# Designing a minibinder against a CoA-binding domain-containing protein

The target is a CoA-binding domain-containing protein.

Target sequence: MDDIRDISDDEARVAELVRSARRIAVLGIKTEAQSDQPAFYVASYLQGAGVEVIPVPVYYPDVKTILGQQVYRRVADVPGPIDIVDVFRRGQDVAGHLDDLLAARPRAVWLQSGIRNDQVAERLVEAGILVVQDRCLMVEHRRHAGRG

Starting binder sequence: MEEKKVSVFKENFLEAFDLAYEEAEKILGADSGEMDQKLYTFDDDDEPNPAQLTMRKGDRELIARFYRDDGKIKLSVYFIE

This is the structural model for those sequences.
């Protein structure tokens, strides 16, 4: 399983992905009411850094906007290209999103800190999608894409 | 051995996060892009330490701990030698 598309441990390729990403869908995003949770504050950070953040919550069926942006209920419903799907779902719950992720055809899928699912990662890699597991996109963005 | 360098309250996580990096750059004498970094998060509303950021340059290490406290974030930064 030494796959070039699971780039979790490839610092140069992670940096390149992070520097180039402009549209990021955040799957499992929380709302402003949970602002001390990573599933919200990472998205808030990215938006403040100039990234186009597209919220894709799993919960909160009556919420229509998060961070001032229209909510979508499936990643595949997001119009236009997605550079990274930033995933805040427990490793055992990620598999339920696999068909959605494959249909959306993002450039990369990013499983946040503490989230790993090698079976889902393998399926995404086989479809030509880059995968990062168990890393924080906010930390990497701050490190590689600049401070502002 | 831990030596506390900073203990403050901030209005939100991102303000505390920014300060942690500012302090690390001062104390380690390095750009944060030159540091090894890992953010540990705890996805549990009842957890008193919602996040921990480690920042290392060589054998010098800082740990920033973030605690939820009544709508604010308590930031404590420790130097590890």
């Amino acid at each position: 399983m030494d796959d070039i598309r699971d780039i979790s441990d490839d610092e140069a390729r992670v940096a390149e992905l992070v520097r180039s990403a402009r549209r990021i869908a955040v799957l499992g995003i929380k709302t402003e009411a949970q602002s001390d949770q990573p599933a919200f504050y990472v998205a808030s950070y990215l938006q403040g850094a100039g990234v186009e953040v597209i919220p894709v919550p799993v919960y909160y069926p009556d919420v229509k906007t998060i961070l001032g942006q229209q909510v979508y209920r499936r990643v595949a419903d997001v119009p236009g290209p997605i550079d990274i799907v930033d995933v805040f779902r427990r490793g055992q719950d990620v598999a339920g999103h696999l068909d959605d992720l494959l249909a959306a055809r993002p450039r990369a899928v990013w499983l946040q800190s503490g989230i790993r699912n090698d079976q889902v990662a393998e399926r995404l890699v086989e479809a030509g999608i880059l995968v990062v597991q168990d890393r924080c996109l906010m930390v990497e963005h701050r490190r590689h894409a600049g401070r502002g | 051995m831990e030596e506390k360098k900073v203990s403050v309250f901030k209005e939100n996580f991102l303000e505390a996060f920014d300060l942690a990096y500012e302090e690390a750059e001062k104390i380690l004498g390095a750009d944060s892009g030159e540091m090894d970094q890992k953010l540990y998060t705890f996805d549990d509303d009842d957890e008193p330490n919602p996040a921990q950021l480690t920042m290392r340059k060589g054998d010098r290490e800082l740990i920033a701990r973030f605690y939820r406290d009544d709508g604010k974030i308590k930031l404590s930064v420790y130097f590890i030698e």

All structures and binding effects described here come from computation rather than measurement.

## 1. Y21Q

Y21Q is a predicted loser for binding the target. In the binder's first helix, glutamine rests against target R142 just as tyrosine does, which suggests that the aromatic ring offers something beyond mere contact. The starting design remains the running best.

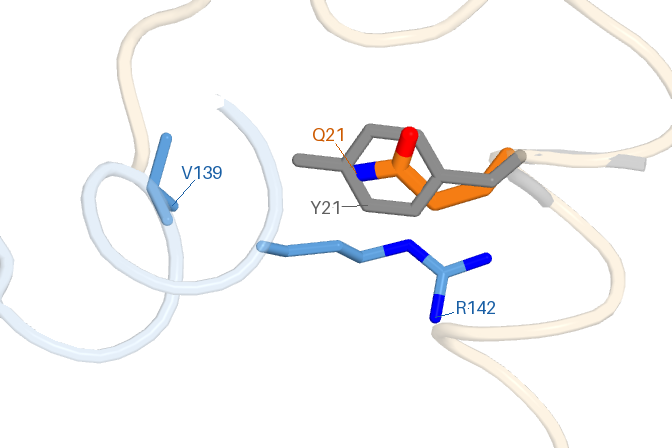
Y21Q near target V139 and R142, with the old side chain gray, the new one orange and target residues blue. In every panel, a dashed line is a polar contact in that particular model; the text goes by what most predictions agree on, which may be fewer bonds.

## 2. F13L+D18P

Relative to the running best, F13L+D18P is predicted to bind about the same. In helix 1, L13 keeps contact with target Y41 and adds target D36, while P18 gives up the salt bridge to target R142. Gains and losses may cancel, and the pair is not kept.

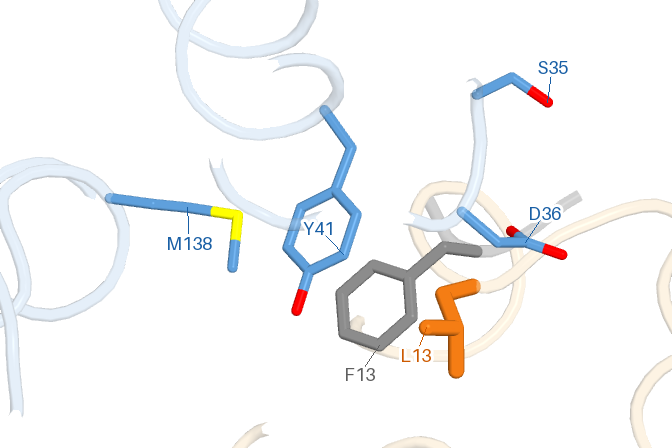
F13L near target S35, D36, Y41 and M138.

## 3. F13N+L14F

Against the target, the modelled F13N+L14F form performs far worse than the running best. The original helix 1 residues together cover target Y41, S44 and Y45, but the mutant cannot be placed reliably. Polarity at 13, bulk at 14, or both could be responsible.

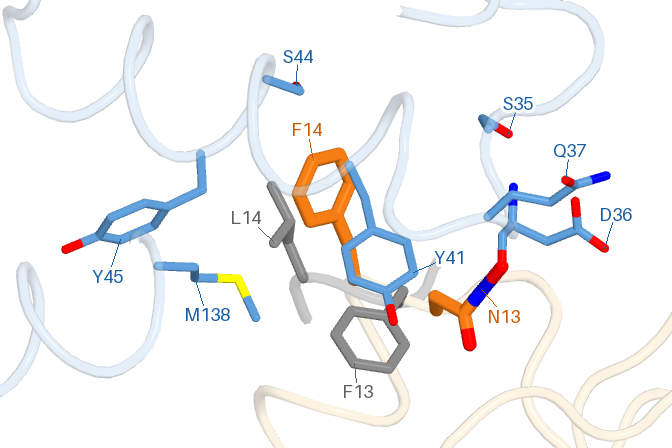
F13N+L14F among target residues including Y41, S44 and Y45.

## 4. Y21M

Y21M counts as a loss in predicted binding. Methionine makes no lasting contact where tyrosine meets target R142, and binder L14 parts from target S44. Hydrophobicity alone seems insufficient here, perhaps because a flat ring lies against arginine better than a flexible chain does.

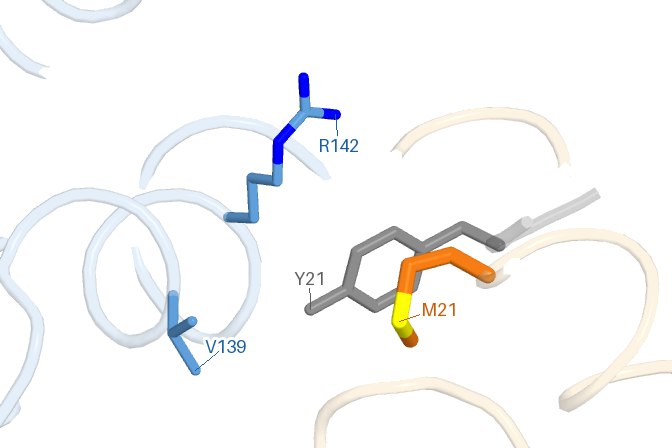
Y21M near target V139 and R142.

## 5. F17K

Relative to the running best, F17K is expected to bind far worse. Binder F17, in helix 1, nestles against target M138, V139 and R142, whereas the mutant yields no dependable bound structure. A likely reason is the cost of burying a charge against largely nonpolar surface.

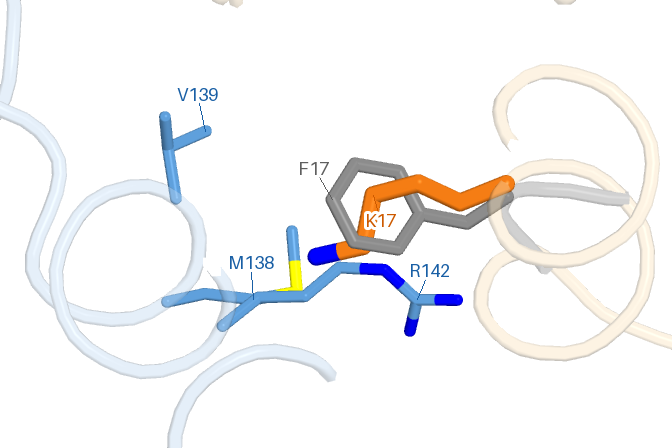
F17K laid onto the earlier design's pose, with target M138, V139 and R142.

## 6. D43E

The D43E form is computed to perform on a par with the running best and is not kept. The longer side chain loses this binder loop's salt bridge to target K30, so that bridge apparently contributes little.

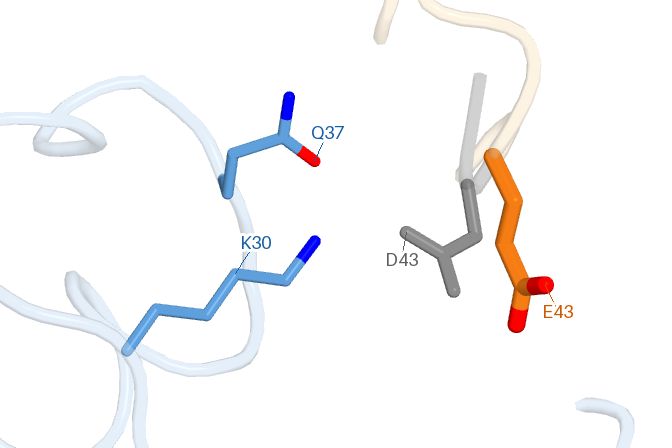
D43E near target K30 and Q37.

## 7. Y21W

Y21W is a predicted winner for binding the target. Tyrosine meets only target R142, while tryptophan also reaches V139 and R143. The broader ring seems to outweigh the loss of binder K38's hydrogen bond and salt bridge to target D134. This mutant becomes the running best.

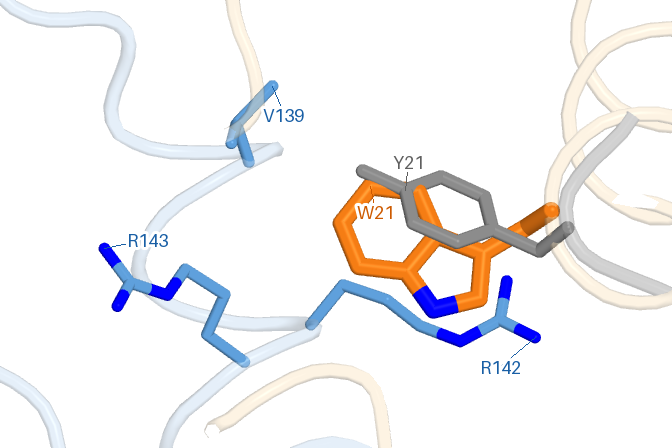
Y21W near target V139, R142 and R143.

## 8. W21Y+D45E

Relative to the running best, W21Y+D45E is predicted to bind worse. Tyrosine surrenders the contacts with target V139 and R143, and loop residue E45 only grazes target Q37, to which D45 forms a hydrogen bond. Undoing the previous gain could explain the result without any effect from D45E. Binder W21 stays.

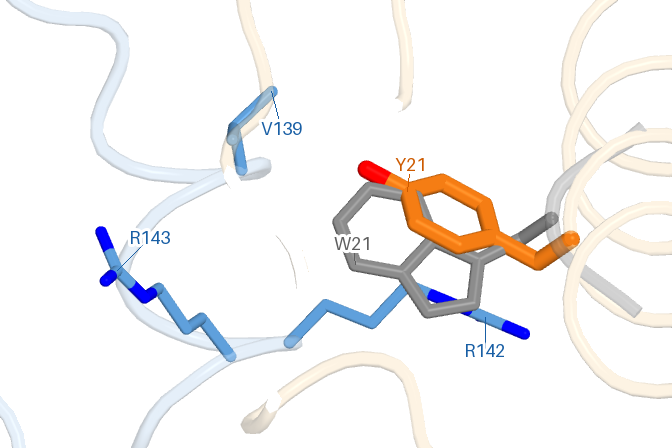
W21Y near target V139, R142 and R143.

## 9. P50L

Against the target, the modelled P50L form performs far better than the running best. In strand 3, proline only brushes target D36, whereas leucine presses against it. The binder also shifts, bringing its S32 against target R143 and its own D36 into a salt bridge with that arginine. The gain may reflect this reseating as well as leucine's longer reach. P50L is carried forward with Y21W.

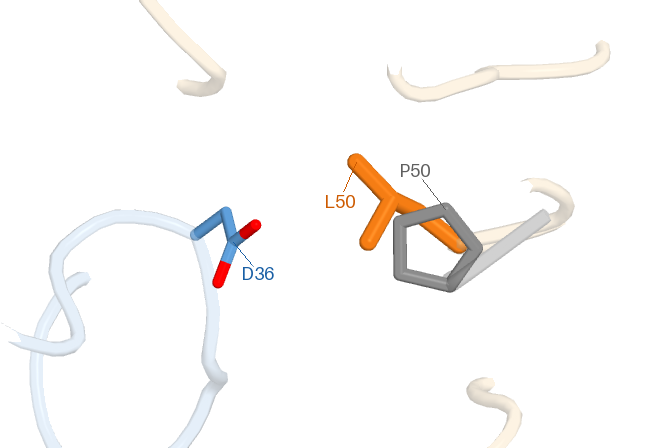
P50L near target D36.

## 10. D36E

D36E is neutral for predicted binding and is not kept. Glutamate in the binder's strand 2 loses the salt bridge to target R143, suggesting that this bridge is not the main source of the preceding gain.

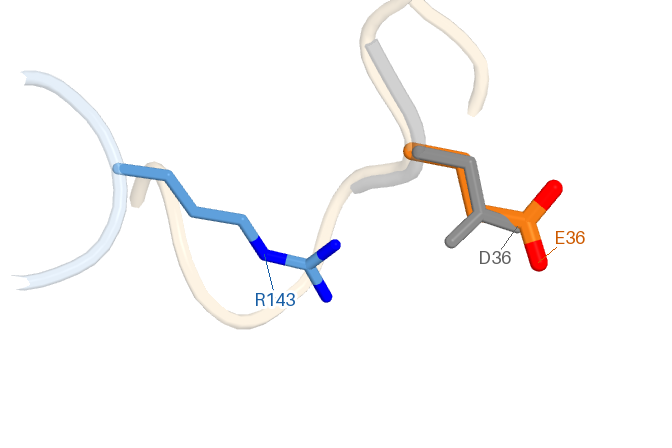
Binder substitution D36E near target R143.

## 11. S32L

Relative to the running best, S32L is expected to bind worse. This loop position loses contact with target R143, and binder D36 loses its salt bridge too. Since that bridge appears dispensable, a likelier explanation is that small, polar serine fits the loop better.

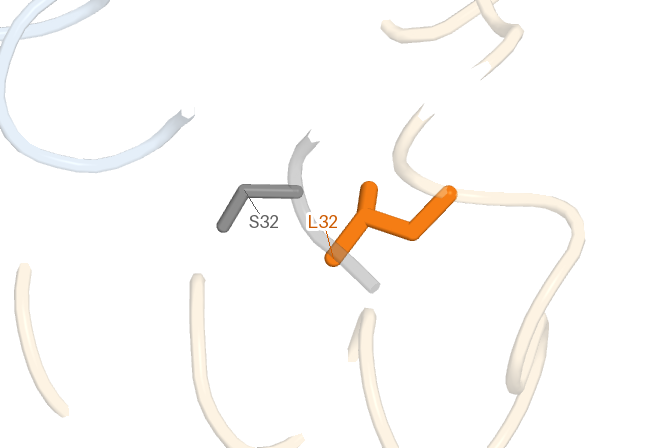
S32L with the old binder laid onto the new pose and no target residue close enough to draw.

## 12. D18Y

The D18Y form is computed to perform worse than the running best. In helix 1, it trades salt bridges to target R142 and R147 for contact with target Y45, while binder F17 and W21 leave target V139. An acid seems to suit these arginines better than a bulky ring.

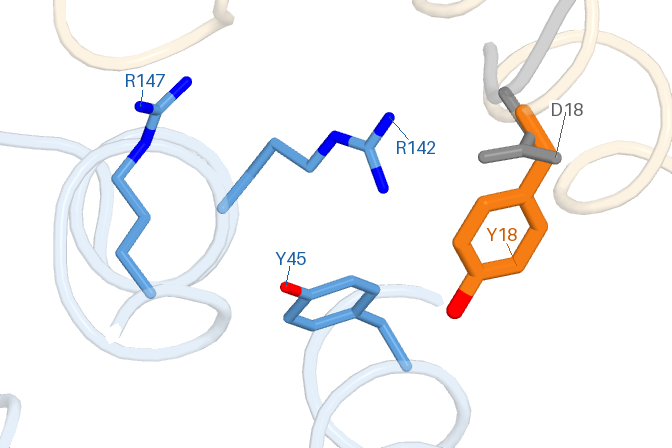
D18Y near target Y45, R142 and R147.

## 13. F17L+L39D

F17L+L39D is a heavy loser in predicted binding. Binder F17 lies against target M138 and V139, and L39, in strand 2, also meets that valine. The mutant has no trustworthy placement. Shrinking one hydrophobic residue and charging the other may dismantle this cluster, though their effects cannot be separated.

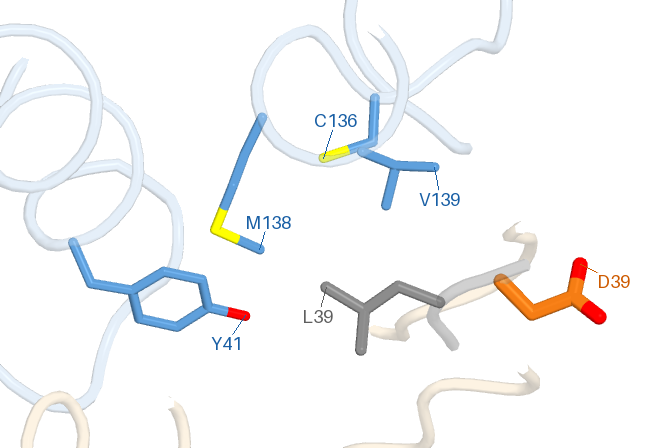
L39D with target Y41, C136, M138 and V139.

## 14. E22R

Relative to the running best, E22R is predicted to bind about the same and is not kept. The helix 1 glutamate hardly reaches target R142, and arginine puts a like charge near it. Tolerance of this reversal suggests a peripheral position.

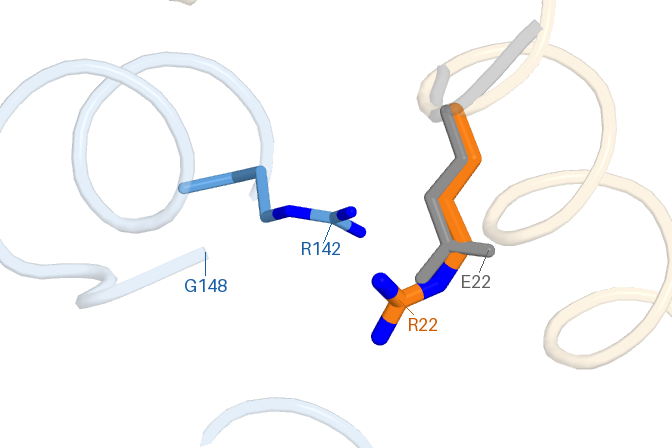
E22R near target R142 and G148.

## 15. L14W

Against the target, the modelled L14W form performs far worse than the running best. In helix 1, tryptophan retains target S44 and Y45 and reaches R147, but loses leucine's contact with target Y41. The ring that helps at binder position 21 is probably too large to sit well here.

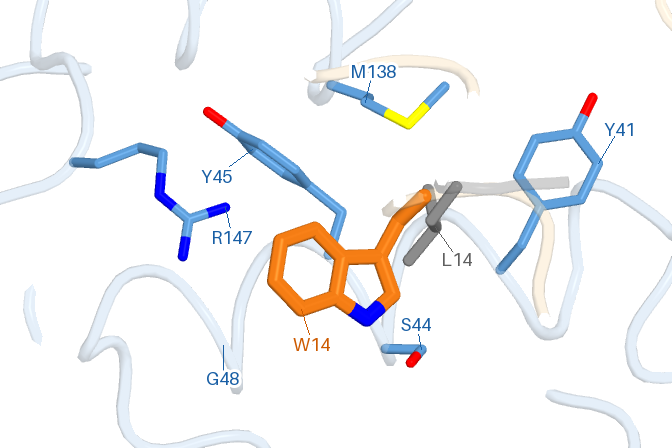
L14W among target residues including Y41, S44, Y45 and R147.

## 16. F9V+M35I

F9V+M35I counts as a large loss in predicted binding. Binder position 9, in strand 1, has no persistent target contact in either form, and loop position 35 keeps its backbone hydrogen bond to target R143. These contacts do not explain the result. Altered packing within the binder is one possibility.

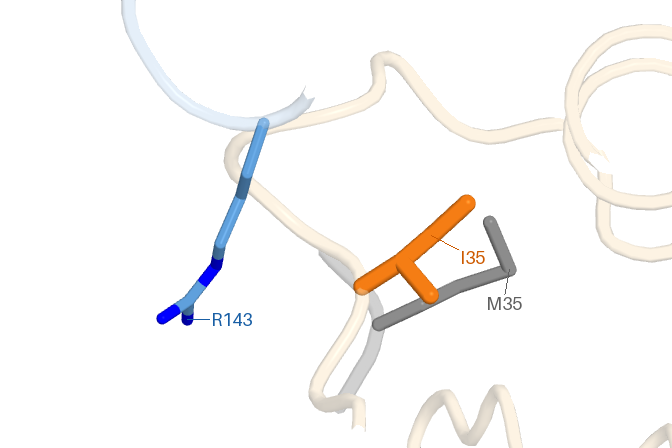
M35I near target R143.

## 17. F13I+K38R

Relative to the running best, F13I+K38R is expected to bind better. In helix 1, I13 preserves contact with target Y41, while R38, in strand 2, loses lysine's marginal contact with target D134. Binder F17 and W21 leave target V139 and gain target Y41 and M138, respectively, and binder E25 replaces D18 in the salt bridge to target R142. This resettling of the helix may explain the gain, but neither substitution can be credited alone. Both are carried forward.

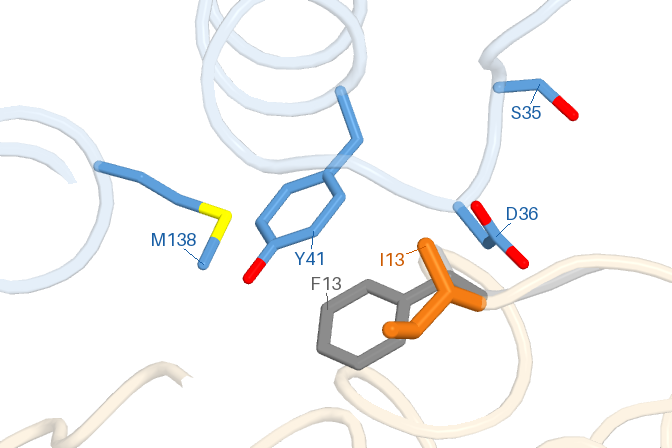
F13I near target S35, D36, Y41 and M138.

## What the target wants from a binder

The best design overall carries F13I+Y21W+K38R+P50L. It has a confidently modelled interface and is predicted to bind far better than the start.

Final binder sequence: MEEKKVSVFKENILEAFDLAWEEAEKILGADSGEMDQRLYTFDDDDEPNLAQLTMRKGDRELIARFYRDDGKIKLSVYFIE

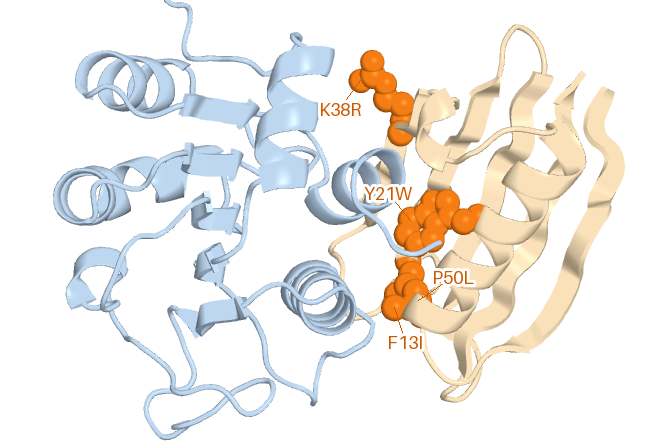
The final complex, with the target pale blue, the binder pale orange and side chains that differ from the start as orange spheres.

The predictions favor a hydrophobic face on helix 1, sized position by position. Aliphatic I13 and L14 cover the area around target Y41, aromatic F17 spans target Y41 and M138, and the broad ring of W21 meets target M138 and R142. From the binder's sheet, L39 lies against target C136 and V139, and T41 against target P38. Leucine is strongly favored over proline at binder position 50, beside target D36, which also pairs with binder R68.

Target R142 and R143 take polar partners: binder E25, S32, Q37 and the backbone of M35. The salt bridges from binder D36 and D43 appear expendable.

The predictions argue against tryptophan at binder position 14, lysine at 17, tyrosine at 18, flexible nonaromatic chains at 21 and leucine at 32. They also disfavor F13N+L14F, F17L+L39D and F9V+M35I, though only as pairs.